# Fitting a nanobody to a lumazine-binding protein

How can a binder cover greasy side chains while satisfying the charged and polar groups beside them? That is the problem posed by this site on a lumazine-binding protein from Pseudomonadota, where strands, loops and a helix bring aromatic rings and leucines together with an aspartate, a glutamine and a lysine.

Target sequence: MEAERQAIEAVVRDYVEGMVRADATLLRGAFHPDSRIVGHFGPDLQWISPEAFIAGLQAKGPVVAEGEAPVWRLESLDLTGDTALAKVTDVYAGLDFTDYLSLLKIDGRWRIVHKLFHLHG

Starting nanobody: EVQLVESGGGLVQPGGSLRLSCAASGFIIRLYAMSWVRQAPGKGLEWIGRIEFKGGTSYNPSLKSLVTISRDNSKNTLYLQMNSLRAEDTATYYCAKPNPFEALSDGDIDALKYWGQGTTVTVSS

Here is the predicted structure of the unmutated complex.
């Protein structure tokens, strides 16, 4: 139970670190390839694959300095068997987000299978 | 709603200079790789240039010596400075916005989703 929570938090950390650093390896490790990233980015409805998300982040480049820690917090985690729901707050490029992450343990590894996000504003 | 409102067009003499503005509302301009595009009377669309998320600029090589793109993030406004204007620079000038997670190539106008109504520049003696 504590080990599962730590494993899930590590996946969330890889997601946030990958996002702020535009690190495709971290992001591919965190997201299942068939997952979707869904939400409104300002006026723009997003309903995109992890690969589209990665491409867009890499076009923008890293938004933190090398070694700079991203600002994020795991607000809550509901774990049931091999499924989990995580609520995360994070900062990307000076913007505040709340993420609702759905995770599934697949072949011994936790992966994000859906990200639903809200841009505060 | 997304709005892009170009202004600053008008009549200018050959050799003159002009600064166009593009006031954006409904989105945060600094988060997008914003572009300027122009259309001369009876001609197709011509990409002028782009300002990237981090402030770097890329320009159409044929126009690079004549134009400078900048922005003021506090005013949510994009600018196009044009110098040494010639009659062939007569056109309607548009600013345009892509989707937020779009990887753009130089000259790419097909990825530009929202366009302003344009402002007309006439270069004439």
């Amino acid at each position: 139970m504590e080990a599962e929570r730590q494993a899930i938090e590590a996946v969330v950390r890889d997601y946030v670190e990958g996002m702020v650093r535009a690190d495709a390896t971290l992001l591919r490790g965190a997201f299942h390839p068939d997952s979707r990233i869904v939400g409104h980015f300002g006026p723009d409805l997003q309903w995109i694959s992890p690969e589209a998300f990665i491409a867009g982040l890499q076009a923008k480049g890293p938004v933190v300095a090398e070694g700079e820690a991203p600002v994020w917090r795991l607000e809550s985690l509901d774990l049931t068997g091999d499924t989990a729901l995580a609520k995360v707050t994070d900062v990307y490029a000076g913007l505040d987000f709340t993420d609702y992450l759905s995770l599934l343990k697949i072949d011994g590894r936790w992966r994000i299978v859906h990200k639903l996000f809200h841009l505060h504003g | 709603e997304v709005q892009l409102v170009e202004s600053g067009g008008g009549l200018v003499q050959p050799g003159g200079s002009l600064r166009l503005s593009c006031a954006a509302s409904g989105f945060i301009i600094r988060l997008y790789a914003m572009s300027w595009v122009r259309q001369a009377p009876g001609k197709g669309l011509e990409w002028i240039g782009r300002i990237e998320f981090k402030g770097g600029t890329s320009y159409n090589p044929s126009l690079k010596s004549l134009v400078t793109i900048s922005r003021d993030n506090s005013k949510n406004t994009l600018y196009l400075q044009m110098n040494s204007l010639r009659a062939e620079d007569t056109a309607t000038y548009y600013c345009a916005k892509p989707n937020p997670f779009e990887a753009l190539s130089d000259g790419d106008i097909d990825a530009l989703k929202y366009w302003g109504q344009g402002t007309t520049v006439t270069v004439s003696s």

The structures and binding changes described here are computational predictions, not experimental observations. Residues are numbered sequentially along each chain, without an antibody numbering scheme. Each design is compared with the running best, initially the starting nanobody.

## 1. P100F

What happens when phenylalanine replaces Pro100 in the binder's CDR3? The proline rests against target Phe41, Asp44 and Gln46, and its backbone hydrogen-bonds to Lys60.

The design scores about level with the running best, so proline stays. Phe100 meets target Phe41, Lys60 and Tyr92, with backbone hydrogen bonds to Asp44 and Lys60, and binder Asn99 settles against Asp44. However, binder Leu31 loses its backbone bond to Lys60, and binder Phe101 leaves target Phe41 and Gly56. Gains and losses may cancel.

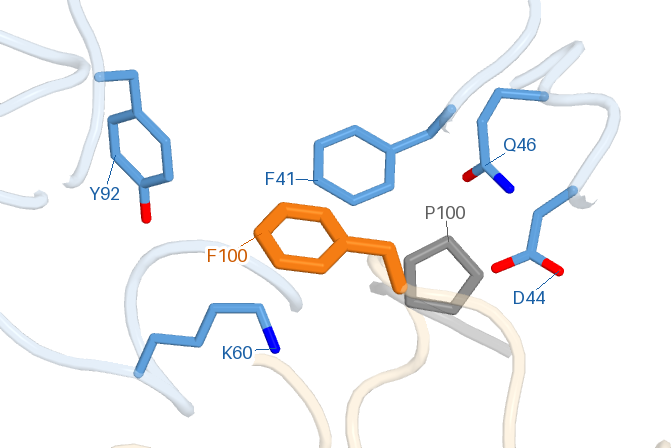
P100F with target Phe41, Asp44, Gln46, Lys60 and Tyr92, showing the old side chain in gray, the new one in orange and target residues in blue. The close-ups each come from a single predicted structure, whose polar contacts are dashed; the text follows the consensus of the predictions, so the two can differ.

## 2. A103W

How does tryptophan fare in place of CDR3's Ala103, which only grazes Ala55 and Ala59 on the target's helix?

It makes a poorer predicted binder than the running best. No reliable pose emerges, but the space beside the helix may be too shallow for such a large side chain.

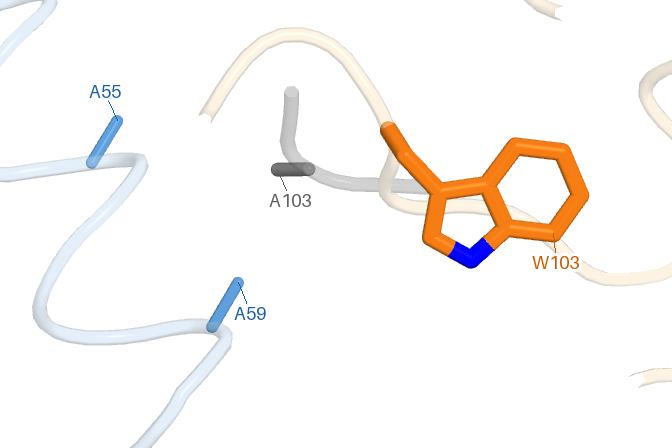
A103W laid onto the earlier design's pose, beside target Ala55 and Ala59.

## 3. F101Y

What does adding a hydroxyl to CDR3's Phe101 do? Its ring nestles among target Phe41, Gln46, Ile48, Phe53, Gly56 and Lys60.

The tyrosine design scores below the running best, and its contacts are uncertain. A hydroxyl gives up water on burial, and this largely nonpolar pocket probably offers no well-placed partner in return.

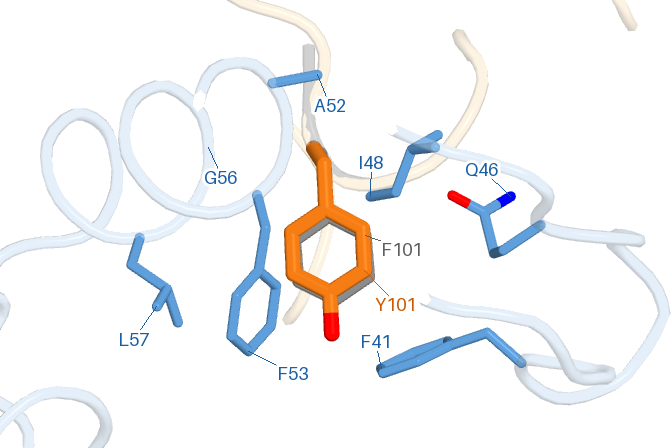
F101Y among target Phe41, Gln46, Ile48, Ala52, Phe53, Gly56 and Leu57.

## 4. Y32S

In CDR1, Tyr32 lies against target Phe41 and hydrogen-bonds to Asp44. What if it becomes serine?

The result is a far poorer predicted binder than the running best, with no dependable pose. Serine keeps a hydroxyl but presumably holds it too far from Asp44, and it has no ring to cover Phe41.

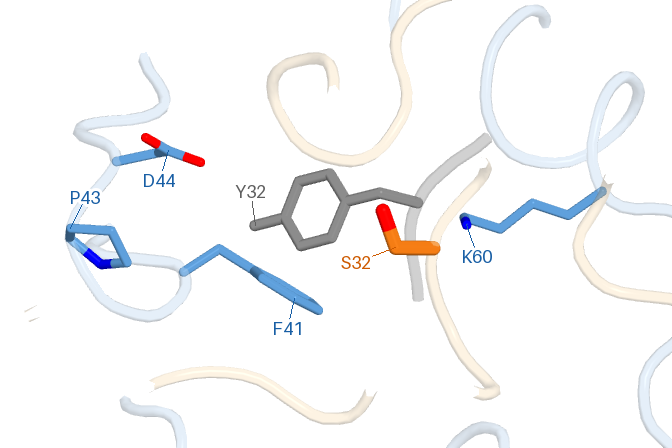
Y32S with target Phe41, Pro43, Asp44 and Lys60.

## 5. P100L

How does leucine compare with the binder's Pro100, which contacts target Phe41, Asp44, Gln46 and Lys60?

This design scores below the running best and cannot be placed confidently on the target. Since phenylalanine is tolerated here, proline's backbone constraint seems dispensable. Perhaps either ring fits this surface more comfortably than a branched chain.

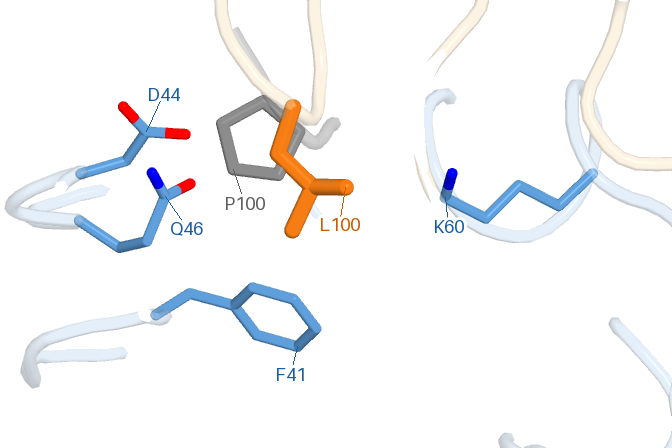
P100L with target Phe41, Asp44, Gln46 and Lys60.

## 6. I28W

Ile28 in CDR1 just brushes target Leu95. What does a tryptophan do there?

Predicted binding is essentially unchanged, and the running best keeps isoleucine. Trp28 does pack against Leu95, but binder Phe101 loses contact with target Phe53, so a gain at the edge may be offset in the pocket.

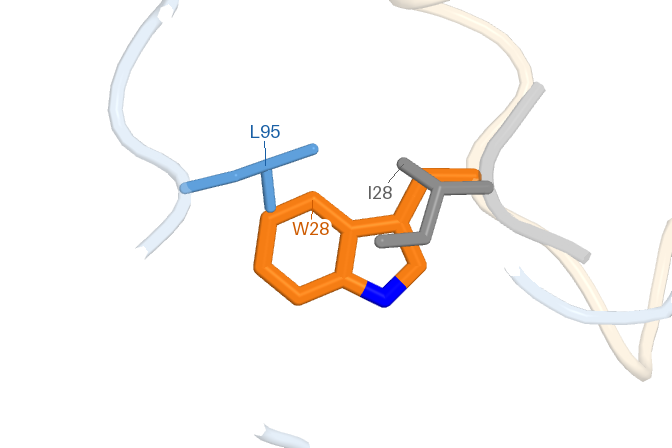
I28W beside target Leu95.

## 7. F53Q

What if the binder's own Phe53, in CDR2, becomes glutamine? Its ring covers target Lys60, Val63 and Ala93.

The design scores far below the running best. Its pose is unresolved, but a polar amide is probably a poor substitute for a ring against valine, alanine and the hydrocarbon stem of lysine.

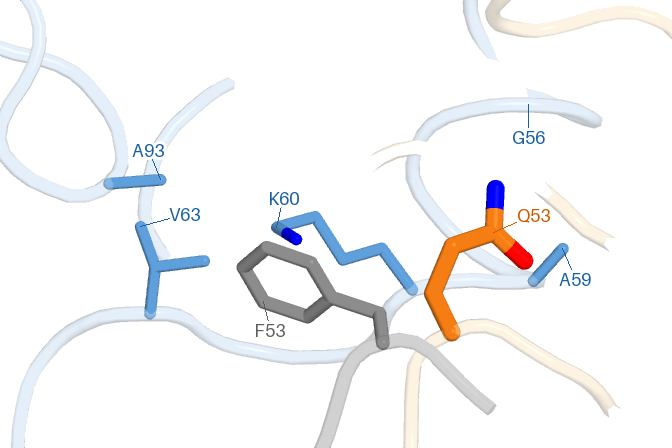
F53Q with target Gly56, Ala59, Lys60, Val63 and Ala93.

## 8. Y114F

What follows from removing the hydroxyl of CDR3's Tyr114, a residue in only glancing contact with target Asp44?

The design roughly ties with the running best and is not carried forward. Phe114 makes no lasting contact with the target, and the tie suggests that the hydroxyl contributes little.

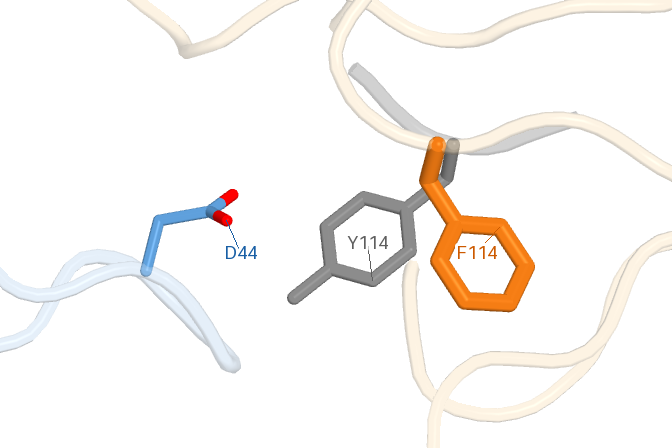
Y114F near target Asp44.

## 9. F53H

How does histidine, another flat ring, behave where binder Phe53 leans on target Lys60, Val63 and Ala93?

It gives a much poorer predicted binder than the running best, without a trustworthy pose. Histidine is smaller and more polar than phenylalanine. Together with the glutamine result, this suggests that the patch needs a hydrophobic partner and that a ring alone is not enough.

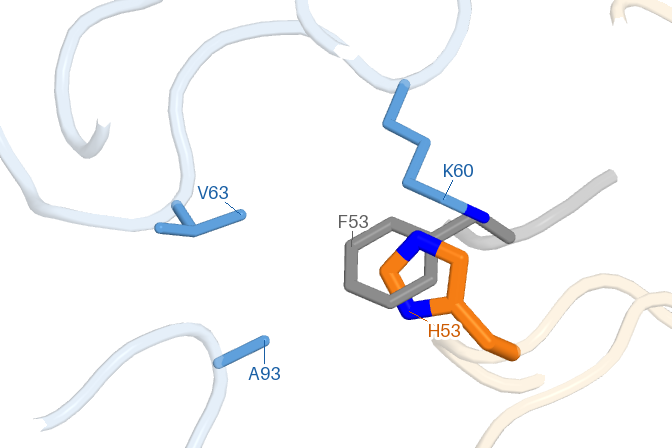
F53H with target Lys60, Val63 and Ala93.

## 10. A103Y

What does tyrosine do in place of binder Ala103, which lightly touches target Ala55 and Ala59?

The design scores below the running best, and its contacts cannot be assigned reliably. Tyrosine and tryptophan both lose ground here, consistent with limited room beside the helix.

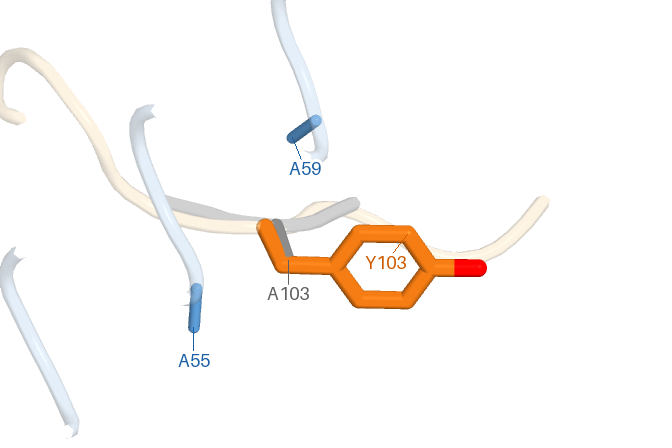
A103Y beside target Ala55 and Ala59.

## 11. F101R

Binder Phe101 sits between the target's strand residues Phe41 and Gln46 and its helix around Gly56 and Lys60. What happens with arginine there?

This is a far poorer predicted binder than the running best, and no convincing pose is found. Burying a charge among mostly nonpolar groups likely costs even more than burying tyrosine's hydroxyl.

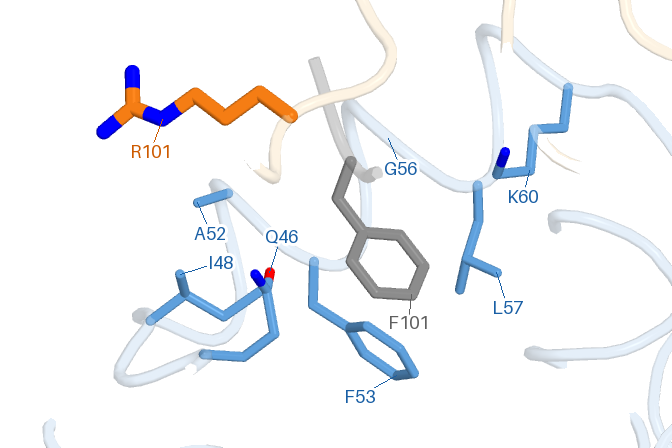
F101R laid onto the earlier design's pose, among target Gln46, Ile48, Ala52, Phe53, Gly56, Leu57 and Lys60.

## 12. L31I

Leu31 in CDR1 touches target Phe41 and Leu95, and its backbone hydrogen-bonds to Lys60. What comes of swapping it for its isomer, isoleucine?

The design scores far above the running best and takes its place, so L31I is carried forward. Ile31 keeps the same partners, while binder Phe101 gains contact with target Leu57. That modest change does not fully explain so large an effect. Branching closer to the backbone may steady CDR1 or refine its fit.

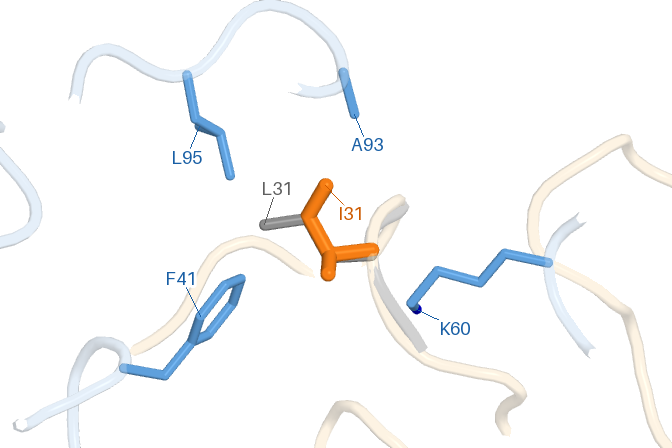
L31I with target Phe41, Lys60, Ala93 and Leu95.

## 13. N99K

What does lysine do in place of CDR3's Asn99, which skims target Asp44 and Gln46?

The mutation leaves a much poorer predicted binder than the running best. Lys99 makes only marginal contact with Asp44, forming no salt bridge, and binder Pro100 loses its backbone hydrogen bond to target Lys60. The longer, charged side chain may disturb the loop without earning anything back.

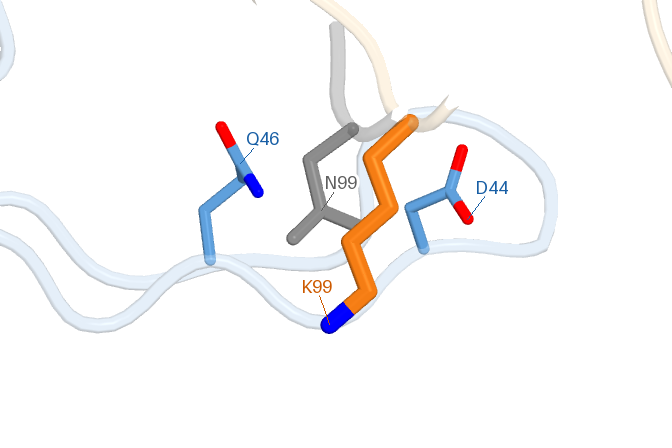
N99K near target Asp44 and Gln46.

## 14. L104G

Leu104 in CDR3 has no persistent contact with the target. What if it becomes glycine?

The design scores far below the running best. Gly104 makes no regular contact either, so the interface offers no direct explanation. Leucine may brace CDR3 from within the nanobody, whereas glycine would remove that support and loosen the backbone.

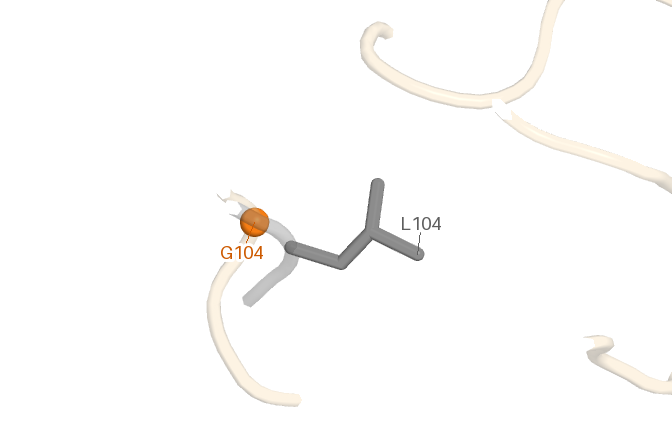
L104G, with no target residue close enough to be drawn.

## 15. F101L

How does leucine fare at binder position 101? In the running best, Phe101 contacts target Phe41, Phe53, Gly56, Leu57, Lys60 and Tyr92.

A far poorer predicted binder results. Leu101 still touches target Phe53, Gly56 and Lys60 but misses Phe41, Leu57 and Tyr92, and the backbone bond from binder Pro100 to Lys60 disappears. Being hydrophobic seems insufficient, as the pocket apparently also needs the reach and flat face of a phenyl ring.

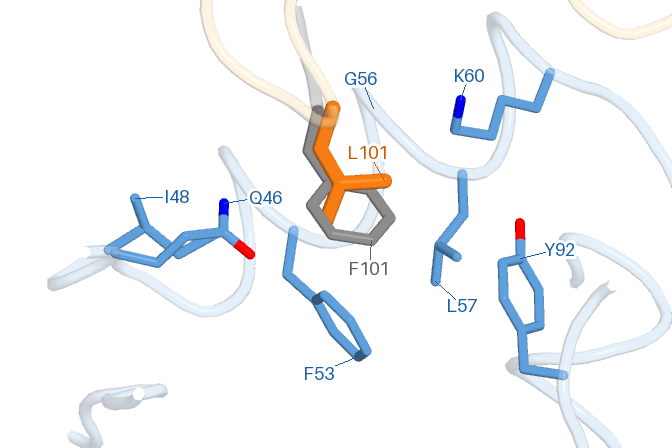
F101L among target Gln46, Ile48, Phe53, Gly56, Leu57, Lys60 and Tyr92.

## 16. K113N

What happens when asparagine replaces Lys113, a CDR3 residue with no stable partner on the target?

The design is a better predicted binder and becomes the running best, adding K113N to L31I. Asn113 hydrogen-bonds to target Asp44, and binder Asn99 gains a hydrogen bond to target Gln46. A short amide probably fits this polar cluster more precisely than a long, flexible lysine, despite the lysine's complementary charge.

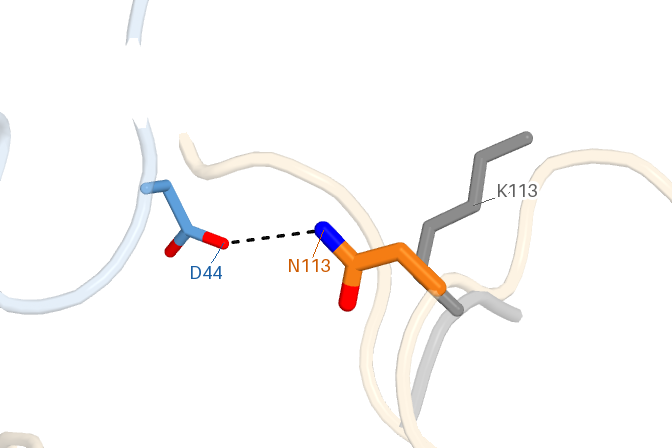
K113N beside target Asp44.

## 17. I29F

Ile29 in CDR1 does not consistently touch the target. What does phenylalanine do in its place?

The design scores above the running best, and the mutation is kept. Phe29 also lacks a steady target partner, but its neighbor Ile28 now packs against target Leu95. The benefit is plausibly indirect, with the larger ring adjusting how CDR1 sits on the nanobody.

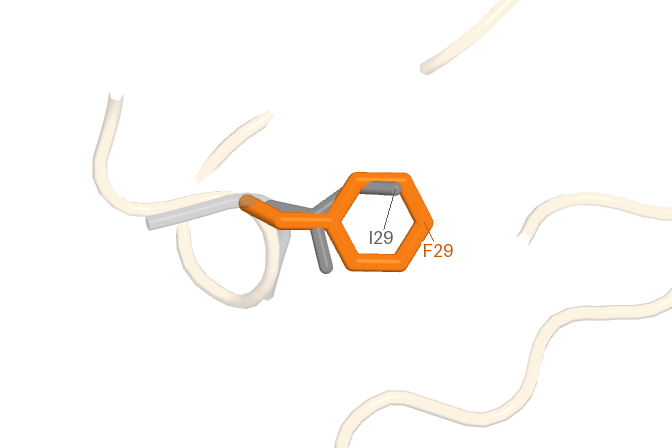
I29F, with no target residue near enough to be shown.

## What this target wants from a binder

The best design overall combines L31I, K113N and I29F. It scores far above the starting nanobody, and its interface is predicted with confidence.

Final nanobody: EVQLVESGGGLVQPGGSLRLSCAASGFIFRIYAMSWVRQAPGKGLEWIGRIEFKGGTSYNPSLKSLVTISRDNSKNTLYLQMNSLRAEDTATYYCAKPNPFEALSDGDIDALNYWGQGTTVTVSS

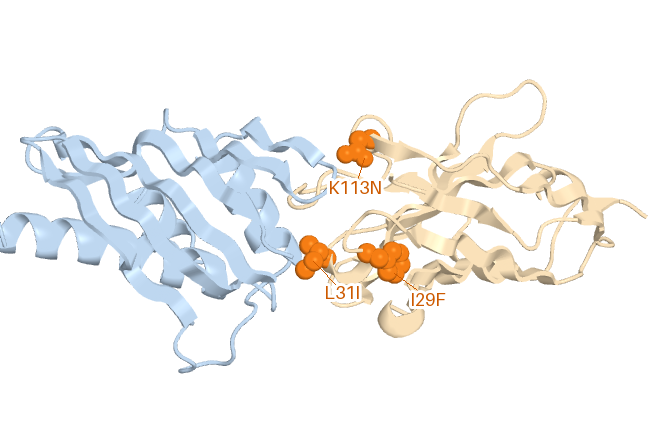
The whole final complex, with the target in pale blue, the binder in pale orange and the side chains that differ from the start as orange spheres.

The predictions favor a closely fitted hydrophobic center. The binder's Phe101 fills the pocket between the target's strands and helix, and its Phe53 covers target Lys60 and Val63. Isoleucine is preferred to leucine at binder position 31, against target Phe41 and Leu95. Proline suits position 100, although phenylalanine does about as well.

Around that center, they favor polar groups with suitable reach. Target Asp44 takes hydrogen bonds from binder Tyr32 and Asn113 and a salt bridge from Lys97. Target Gln46 pairs with binder Asn99, and target Lys60 with the binder's backbone at positions 31 and 100. Binder Phe29 and Leu104 are favored too, possibly because they shape the loops that make these contacts.

The same predictions argue against polar replacements for the binder's Phe53 or Phe101, leucine at 100 or 101, serine at 32, lysine at 99, bulky aromatics at 103 and glycine at 104.